Researcher: The target is the ribonuclease P protein component, with this sequence: MVALNRALRLRKSSDFQRARQQGRMLTSRLLILVWAPNNLTTLRVGFVVSKRISKRAVERNYIKRLLGEAVRPVLADLPTGWDIILSAKHQASGVDLSTLKEDITTLLRRARLLDQVPGASS

The starting minibinder is: PSPEERAFEALLREFGVEASDFSEAQLAALFYHFQRGNGFLMFFLVEAAEEPEGRAELERLAERVLARQ

Modelled complex:
Amino acid sequence: MVALNRALRLRKSSDFQRARQQGRMLTSRLLILVWAPNNLTTLRVGFVVSKRISKRAVERNYIKRLLGEAVRPVLADLPTGWDIILSAKHQASGVDLSTLKEDITTLLRRARLLDQVPGASS
Amino acid sequence: PSPEERAFEALLREFGVEASDFSEAQLAALFYHFQRGNGFLMFFLVEAAEEPEGRAELERLAERVLARQ
């Protein structure tokens, strides 16, 4: 799995064209989920915490780490061939890991990136 | 303020920005994509606008949108 933060700096027209034609978005209370096909055989997951969400780099990096931790349990269940980006909203600041996990799982199911079956281990 | 314009402004707030953060031309470009359901591209344009290169790209898109009027 490859991190995608550099993909948000669209530098080639092919990346921009793909985003225009095939990209999708959903939001939750805490997060913004965007995803698009990548024409590869791999899954790429990226995390975004904009400076407008927090001006403190330490806080932004902490939220990114929490997002990564929250996604980890479901990574194997996500389809290859997709670029997936999770972006934090202001409401994600100070939220604990278990709340993020629930929100992420619900978002990914709404996006049809995870199966609709309720949490397998609960 | 139409229901569609209110929905557009609400989506900008979801991204952590306000309509007042953009010029009228830039808002027209973002609204163009909003009307077409291109929330993914709208998100990317807003994120890119935090850098000078991205802000310039948004301006170029705005000029194209206004020229189609």
């Amino acid at each position: 799995m490859v991190a995608l933060n550099r993909a948000l700096r669209l530098r080639k027209s092919s990346d921009f064209q793909r985003a225009r034609q095939q990209g999708r978005m959903l939001t939750s209370r805490l997060l913004i989920l965007v995803w698009a096909p990548n024409n590869l055989t791999t899954l790429r997951v990226g995390f975004v915490v904009s400076k407008r969400i927090s001006k403190r780099a330490v806080e932004r990096n902490y939220i990114k780490r929490l997002l990564g931790e929250a996604v980890r349990p479901v990574l194997a269940d996500l389809p290859t061939g997709w670029d997936i980006i999770l972006s934090a909203k202001h409401q994600a600041s100070g939220v604990d890991l278990s709340t993020l996990k629930e929100d992420i799982t619900t978002l990914l199911r709404r996006a049809r990136l995870l199966d609709q079956v309720p949490g397998a281990s609960s | 303020p139409s229901p569609e314009e209110r929905a557009f402004e609400a989506l900008l707030r979801e991204f952590g920005v306000e309509a007042s953060d953009f010029s009228e031309a830039q808002l027209a470009a973002l609204f163009y994509h909003f009307q077409r359901g291109n929330g993914f591209l709208m998100f990317f344009l807003v994120e890119a606008a935090e850098e000078p290169e991205g802000r310039a790209e948004l301006e170029r898109l705005a000029e194209r949108v206004l020229a189609r009027q």

Modeller: However plausible they seem, all the structures and binding effects here are computed, not measured.

Researcher: The starting design is our template. What happens when a trial changes binder glutamate 50 to aspartate and arginine 55 to aspartate?

Modeller: The pair is expected to reduce affinity greatly. Binder Glu50, in helix 3, forms a salt bridge with target Arg52, while binder Arg55, in helix 4, has no stable target contact. The shorter aspartate may not reach the arginine, but the variant has no reliable binding pose, and neither change can be blamed alone.

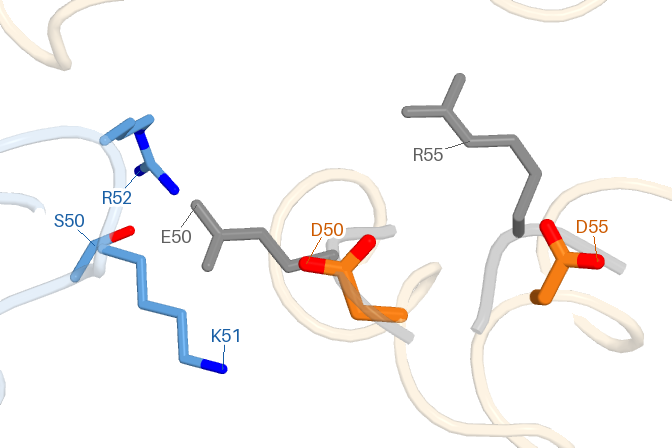
Glutamate 50 to aspartate and arginine 55 to aspartate are overlaid on the template pose, with old side chains gray, new ones orange, and target Ser50, Lys51 and Arg52 blue. Here and below, any dashes link polar atoms that lie close in one sampled model; some don't hold up in repeat predictions, and the text doesn't count them.

Researcher: What about phenylalanine 40 to leucine, together with glutamate 50 to aspartate?

Modeller: Affinity is expected to fall. Binder Phe40, in helix 3, lies against target Ala19, Gly23, Val34, Trp35 and Ala36. Leucine may cover that patch less well while aspartate strains the salt bridge, though the variant's placement is too uncertain to tell.

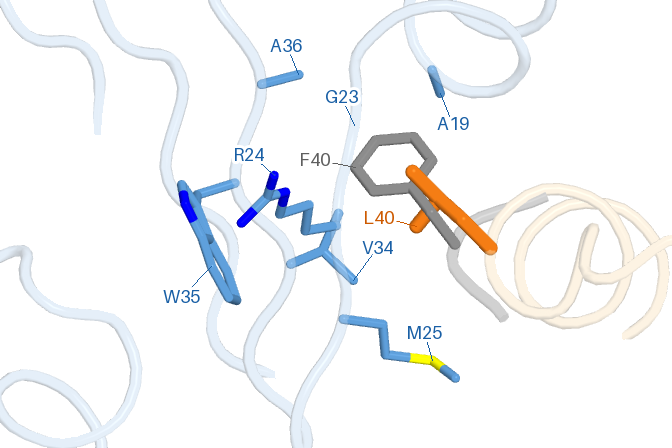
Phenylalanine 40 to leucine is shown near target Ala19, Gly23, Val34 and Trp35.

Researcher: And valine 46 to aspartate with glutamate 47 to glutamine, both in binder helix 3?

Modeller: These are expected to reduce affinity sharply. Binder Val46 only grazes target Arg52, whereas binder Glu47 forms a salt bridge with it and rests on target Val48. Glutamine removes that charge, and aspartate puts one at a hydrophobic position. Either could hurt, and no dependable pose emerges.

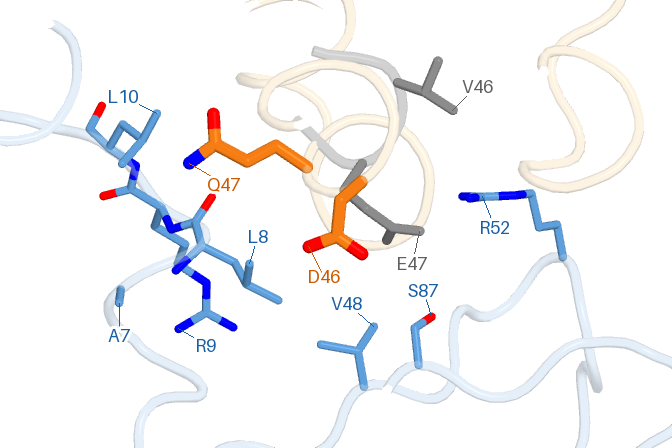
Valine 46 to aspartate and glutamate 47 to glutamine are overlaid on the template pose near target Val48 and Arg52.

Researcher: Suppose phenylalanine 40 to leucine comes with valine 46 to alanine.

Modeller: A large reduction in affinity is expected. Both changes trim hydrophobic side chains, one at the patch around target Val34 and one at the edge of target Arg52. Lost packing is a possible cause, but the new contacts cannot be established.

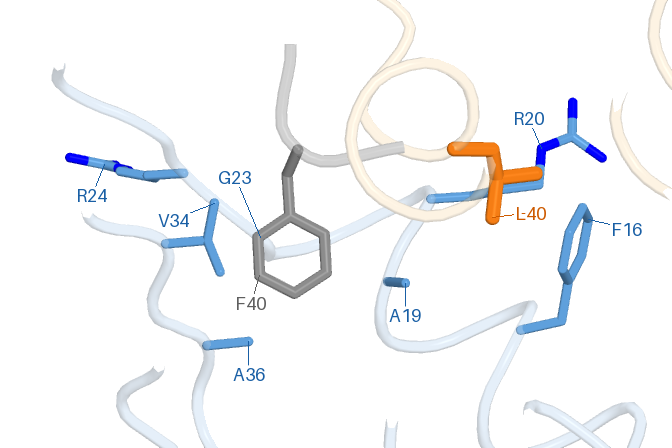
Phenylalanine 40 to leucine is overlaid on the template pose near target Ala19, Gly23 and Val34.

Researcher: How does glutamate 53 to aspartate fare, in binder helix 4?

Modeller: It is expected to reduce affinity greatly. Binder Glu53 has no consistent target partner, and aspartate keeps its charge, yet the variant cannot be placed reliably. The contacts do not explain this result.

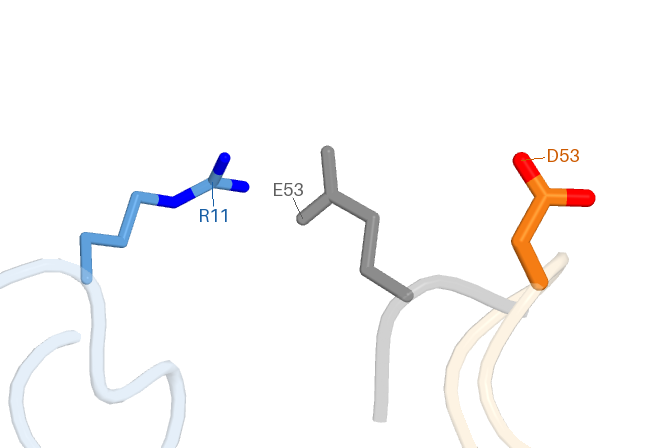
Glutamate 53 to aspartate is overlaid on the template pose with target Arg11.

Researcher: What follows from phenylalanine 43 to glutamine with glutamate 47 to histidine?

Modeller: Expected affinity drops steeply. Binder Phe43, in helix 3, sits against target Val34 and Ser87. Glutamine replaces its ring with a polar group, and histidine lacks the negative charge that binder Glu47 offers target Arg52. Both losses could contribute, though the resulting pose is unresolved.

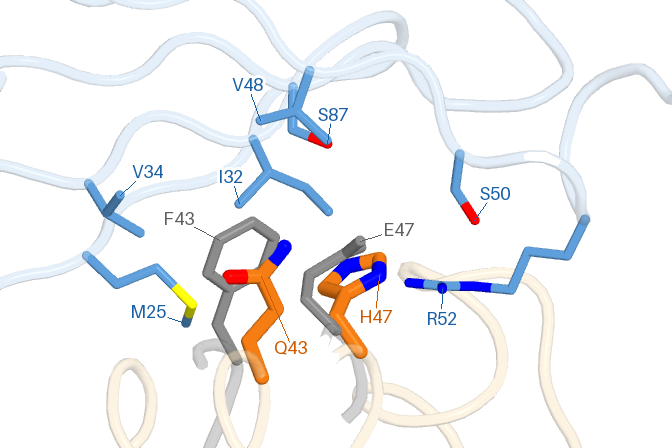
Phenylalanine 43 to glutamine and glutamate 47 to histidine are overlaid on the template pose near target Val34, Arg52 and Ser87.

Researcher: And phenylalanine 40 to tyrosine with phenylalanine 44 to tryptophan?

Modeller: Together they are expected to reduce affinity strongly. Binder Phe44, also in helix 3, meets target Leu8 and Ile85, while binder Phe40 covers the patch around target Gly23. The larger rings may crowd these surfaces, but there is no trustworthy pose to confirm it.

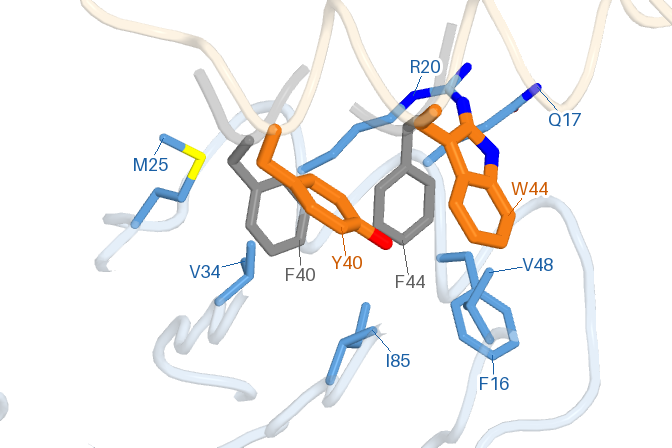
Phenylalanine 40 to tyrosine and phenylalanine 44 to tryptophan are shown with target Phe16, Arg20, Val34 and Ile85.

Researcher: In binder helix 1, what does phenylalanine 15 to tyrosine do?

Modeller: This change is expected to reduce affinity greatly. Binder Phe15 nestles against target Met25 and Ile32 and makes a backbone hydrogen bond to target Arg52. Tyrosine's contacts are uncertain, but its added hydroxyl may be hard to accommodate among those nonpolar side chains.

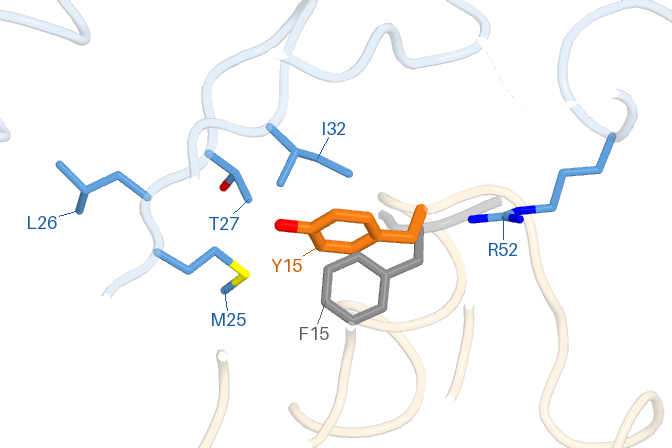
Phenylalanine 15 to tyrosine is overlaid on the template pose near target Met25, Ile32 and Arg52.

Researcher: What about glutamate 14 to isoleucine with phenylalanine 40 to isoleucine?

Modeller: Affinity is expected to stay about the same, so the starting design remains the template. Binder position 14, in helix 1, trades a salt bridge with target Lys89 for packing against target Thr27 and Ile32. Binder Ile40 keeps target Ala19, Gly23 and Val34 but exchanges Trp35 and Ala36 for Arg24 and Met25.

Elsewhere, binder Glu50 gains a hydrogen bond to the backbone of target Lys51, binder Leu11 leaves target Met25, and binder Arg64 no longer lies near the like charge of target Arg20. Gains and losses may cancel.

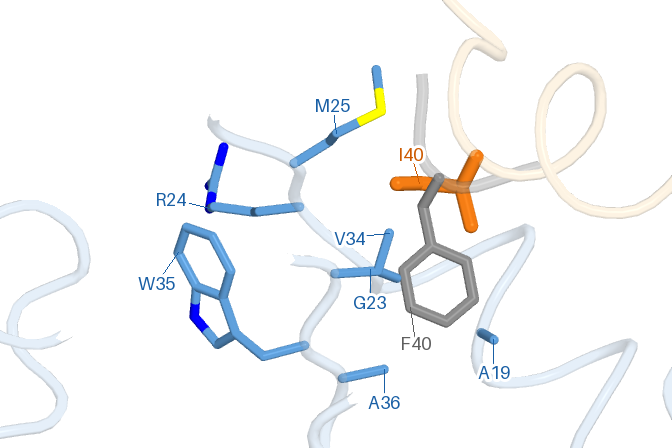
Phenylalanine 40 to isoleucine is shown with target Ala19, Gly23, Arg24, Met25 and Val34.

Researcher: And leucine 61 to glutamate, in binder helix 4?

Modeller: That is expected to enhance affinity, and the variant becomes the template. Binder Leu61 has no lasting target contact, whereas Glu61 lies against target Arg20 and forms a salt bridge with it. The added charge pairing probably explains the gain.

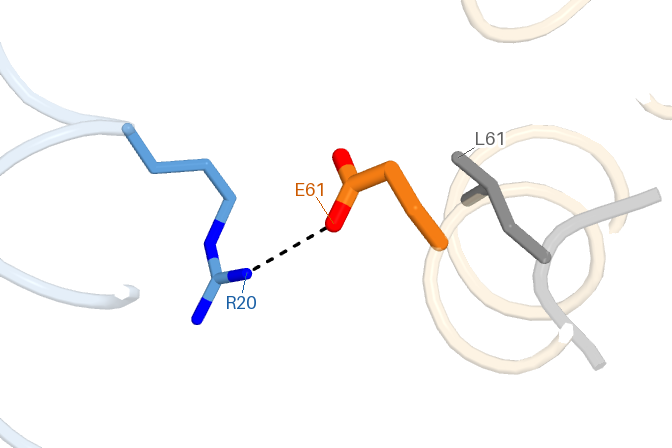
Leucine 61 to glutamate is shown beside target Arg20.

Researcher: With binder Glu61 in place, what does phenylalanine 40 to alanine do?

Modeller: It is expected to reduce affinity. In place of the ring's broad patch, binder Ala40 touches target Arg20 and Val34, and the pose shifts. Binder Phe44 moves against target Arg20, which loses its salt bridge with binder Glu61 and its backbone hydrogen bond with binder Asn38. Binder Phe43 also leaves target Val34, so the cost seems to spread beyond the changed residue.

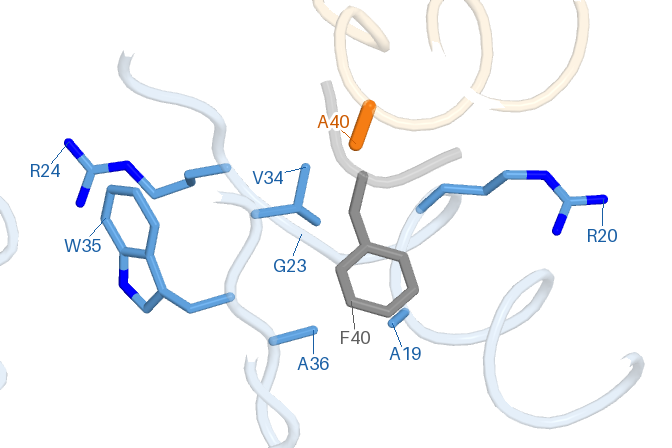
Phenylalanine 40 to alanine is shown with target Arg20, Gly23, Val34 and Trp35.

Researcher: What if phenylalanine 40 to alanine comes with leucine 41 to alanine?

Modeller: The pair is expected to enhance affinity greatly, and both changes enter the template. Binder Ala40 sits against target Gly23, while its helix 3 neighbour, Ala41, keeps leucine's contact with target Arg20 but drops target Ala19. Shrinking both may let the helix settle more closely. Since Ala40 alone fares worse, the change at 41 makes the difference in this setting, though its effect beside Phe40 is unknown.

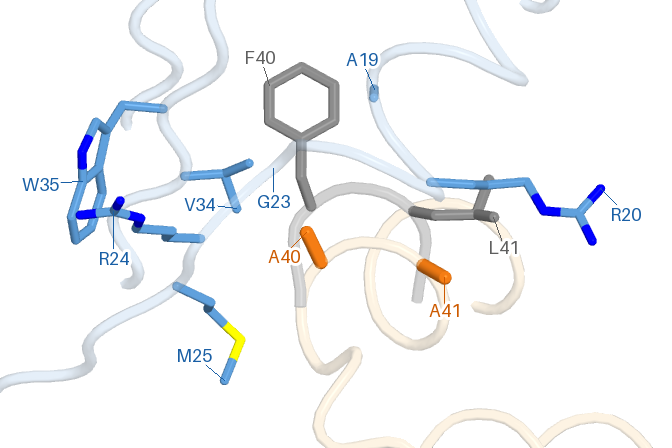
Phenylalanine 40 to alanine and leucine 41 to alanine are shown with target Ala19, Arg20 and Gly23.

Researcher: How does this template respond to phenylalanine 43 to glutamate?

Modeller: A large loss of affinity is expected. Binder Phe43 now rests on target Ile32, Val34 and Ser87. The variant has no well-defined pose, but burying a charge on this mostly hydrophobic strand surface would probably be costly.

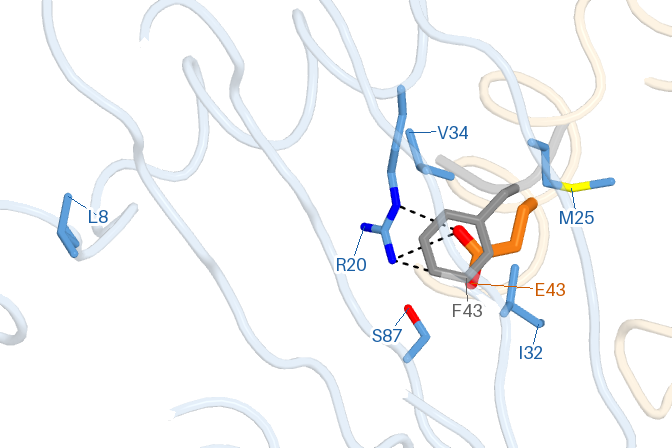
Phenylalanine 43 to glutamate is shown with target Ile32, Val34 and Ser87.

Researcher: And phenylalanine 44 to arginine with glutamate 50 to lysine?

Modeller: They are expected to reduce affinity severely. Binder Phe44 here contacts target Phe16, Ala19, Val34 and Ile85, and binder Glu50 pairs with target Arg52. Arginine would bring charge into a nonpolar patch, and lysine would face a like charge. Either may matter, and the new arrangement is unclear.

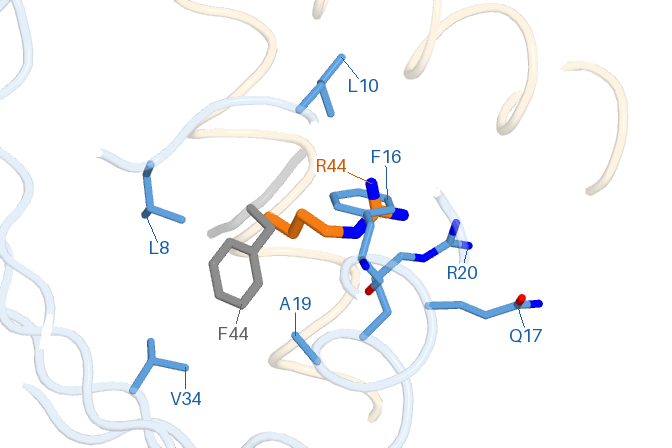
Phenylalanine 44 to arginine is overlaid on the template pose near target Phe16, Ala19 and Val34.

Researcher: What about phenylalanine 44 to methionine with alanine 62 to glycine?

Modeller: Enhanced affinity is expected, and the template takes both changes. Binder Met44 keeps target Phe16, Ala19 and Ile85 and exchanges Val34 for Arg20. Binder position 62, in helix 4, has no stable target contact before or after. Binder Ala40 gains target Arg24 and binder Ala48 gains target Phe16, while binder Glu14 loses a hydrogen bond to target Thr27. Flexible methionine may fit the patch better, but its effect cannot be separated from glycine's.

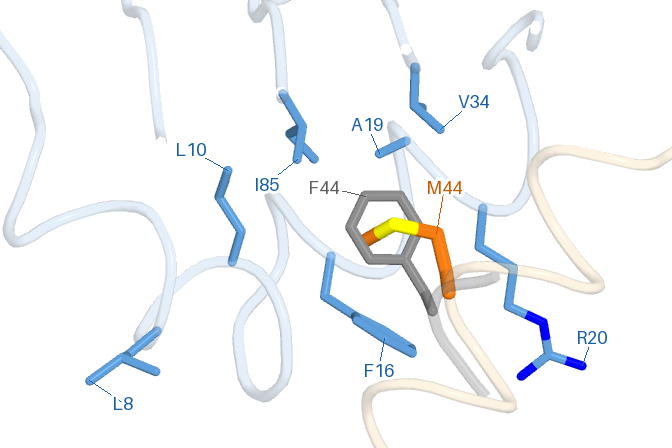
Phenylalanine 44 to methionine is shown with target Phe16, Ala19, Arg20 and Ile85.

Researcher: What does phenylalanine 15 to glutamine do?

Modeller: It is expected to reduce affinity greatly. The binder gives up the ring that lies on target Met25 and Ile32, and no convincing pose remains. As with tyrosine, a polar group seems poorly suited to this spot.

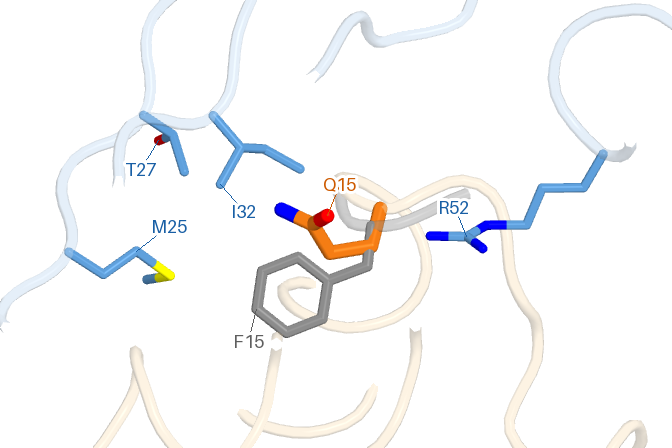
Phenylalanine 15 to glutamine is overlaid on the template pose near target Met25, Ile32 and Arg52.

Researcher: And phenylalanine 43 to proline with glutamate 47 to alanine?

Modeller: Affinity is expected to fall sharply. These remove the ring against target Ile32, Val34 and Ser87 and a charge paired with target Arg52. Proline may also distort binder helix 3, though the variant's geometry is uncertain and the effects cannot be told apart.

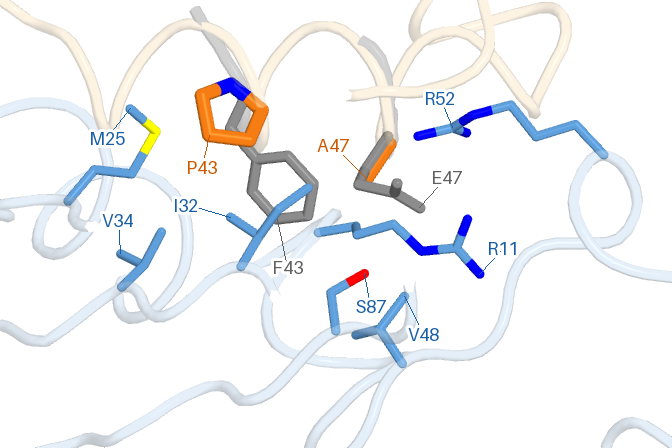
Phenylalanine 43 to proline and glutamate 47 to alanine are overlaid on the template pose near target Ile32, Val34, Arg52 and Ser87.

Researcher: How does glutamate 50 to phenylalanine fare?

Modeller: The change is expected to reduce affinity, so the template stays. Binder Phe50 still touches target Arg52 but loses the salt bridge and the contact with target Ser50. Binder Val17, in a loop, also leaves target Arg52. New hydrogen bonds from binder Glu14 to target Thr27 and binder Glu47 to target Ser50 apparently do not compensate.

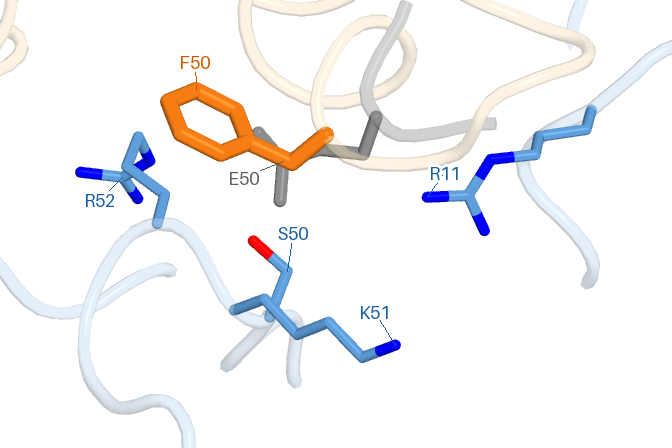
Glutamate 50 to phenylalanine is shown with target Ser50, Lys51 and Arg52.

Researcher: Which design is best overall?

Modeller: The one carrying Ala40, Ala41, Met44, Glu61 and Gly62, which together are expected to enhance affinity greatly over the start. Its interface is predicted with confidence, and its sequence is: PSPEERAFEALLREFGVEASDFSEAQLAALFYHFQRGNGAAMFMLVEAAEEPEGRAELEREGERVLARQ

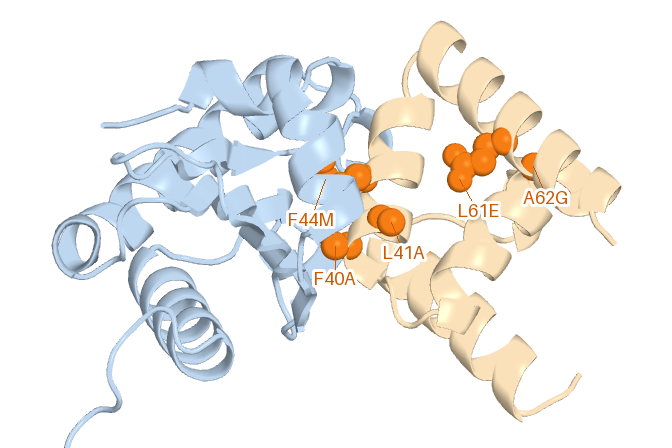
The whole final complex is shown with the target pale blue, the binder pale orange and side chains that differ from the start as orange spheres.

Researcher: What does this target want from a binder?

Modeller: The predictions favor a hydrophobic centre flanked by acidic side chains. Binder Phe15 covers target Met25 and Ile32, binder Phe43 covers target Ile32, Val34 and Ser87, and binder Met44, introduced alongside Gly62, reaches target Phe16, Ala19 and Ile85. Alanines at binder positions 40 and 41 are favored as a pair against target Gly23 and Arg20. Around them, binder Glu47 and Glu50 pair with target Arg52, and binder Glu61 with target Arg20. The bridge from binder Glu14 to target Lys89 may be more replaceable.

The predictions disfavor polar groups at binder position 15, glutamate at 43, alanine at 40 while leucine remains at 41, and, for unclear reasons, aspartate at 53. Mostly from paired changes, they also argue against larger rings at 40 and 44, positive charge at 44, and replacing the glutamates that face target Arg52.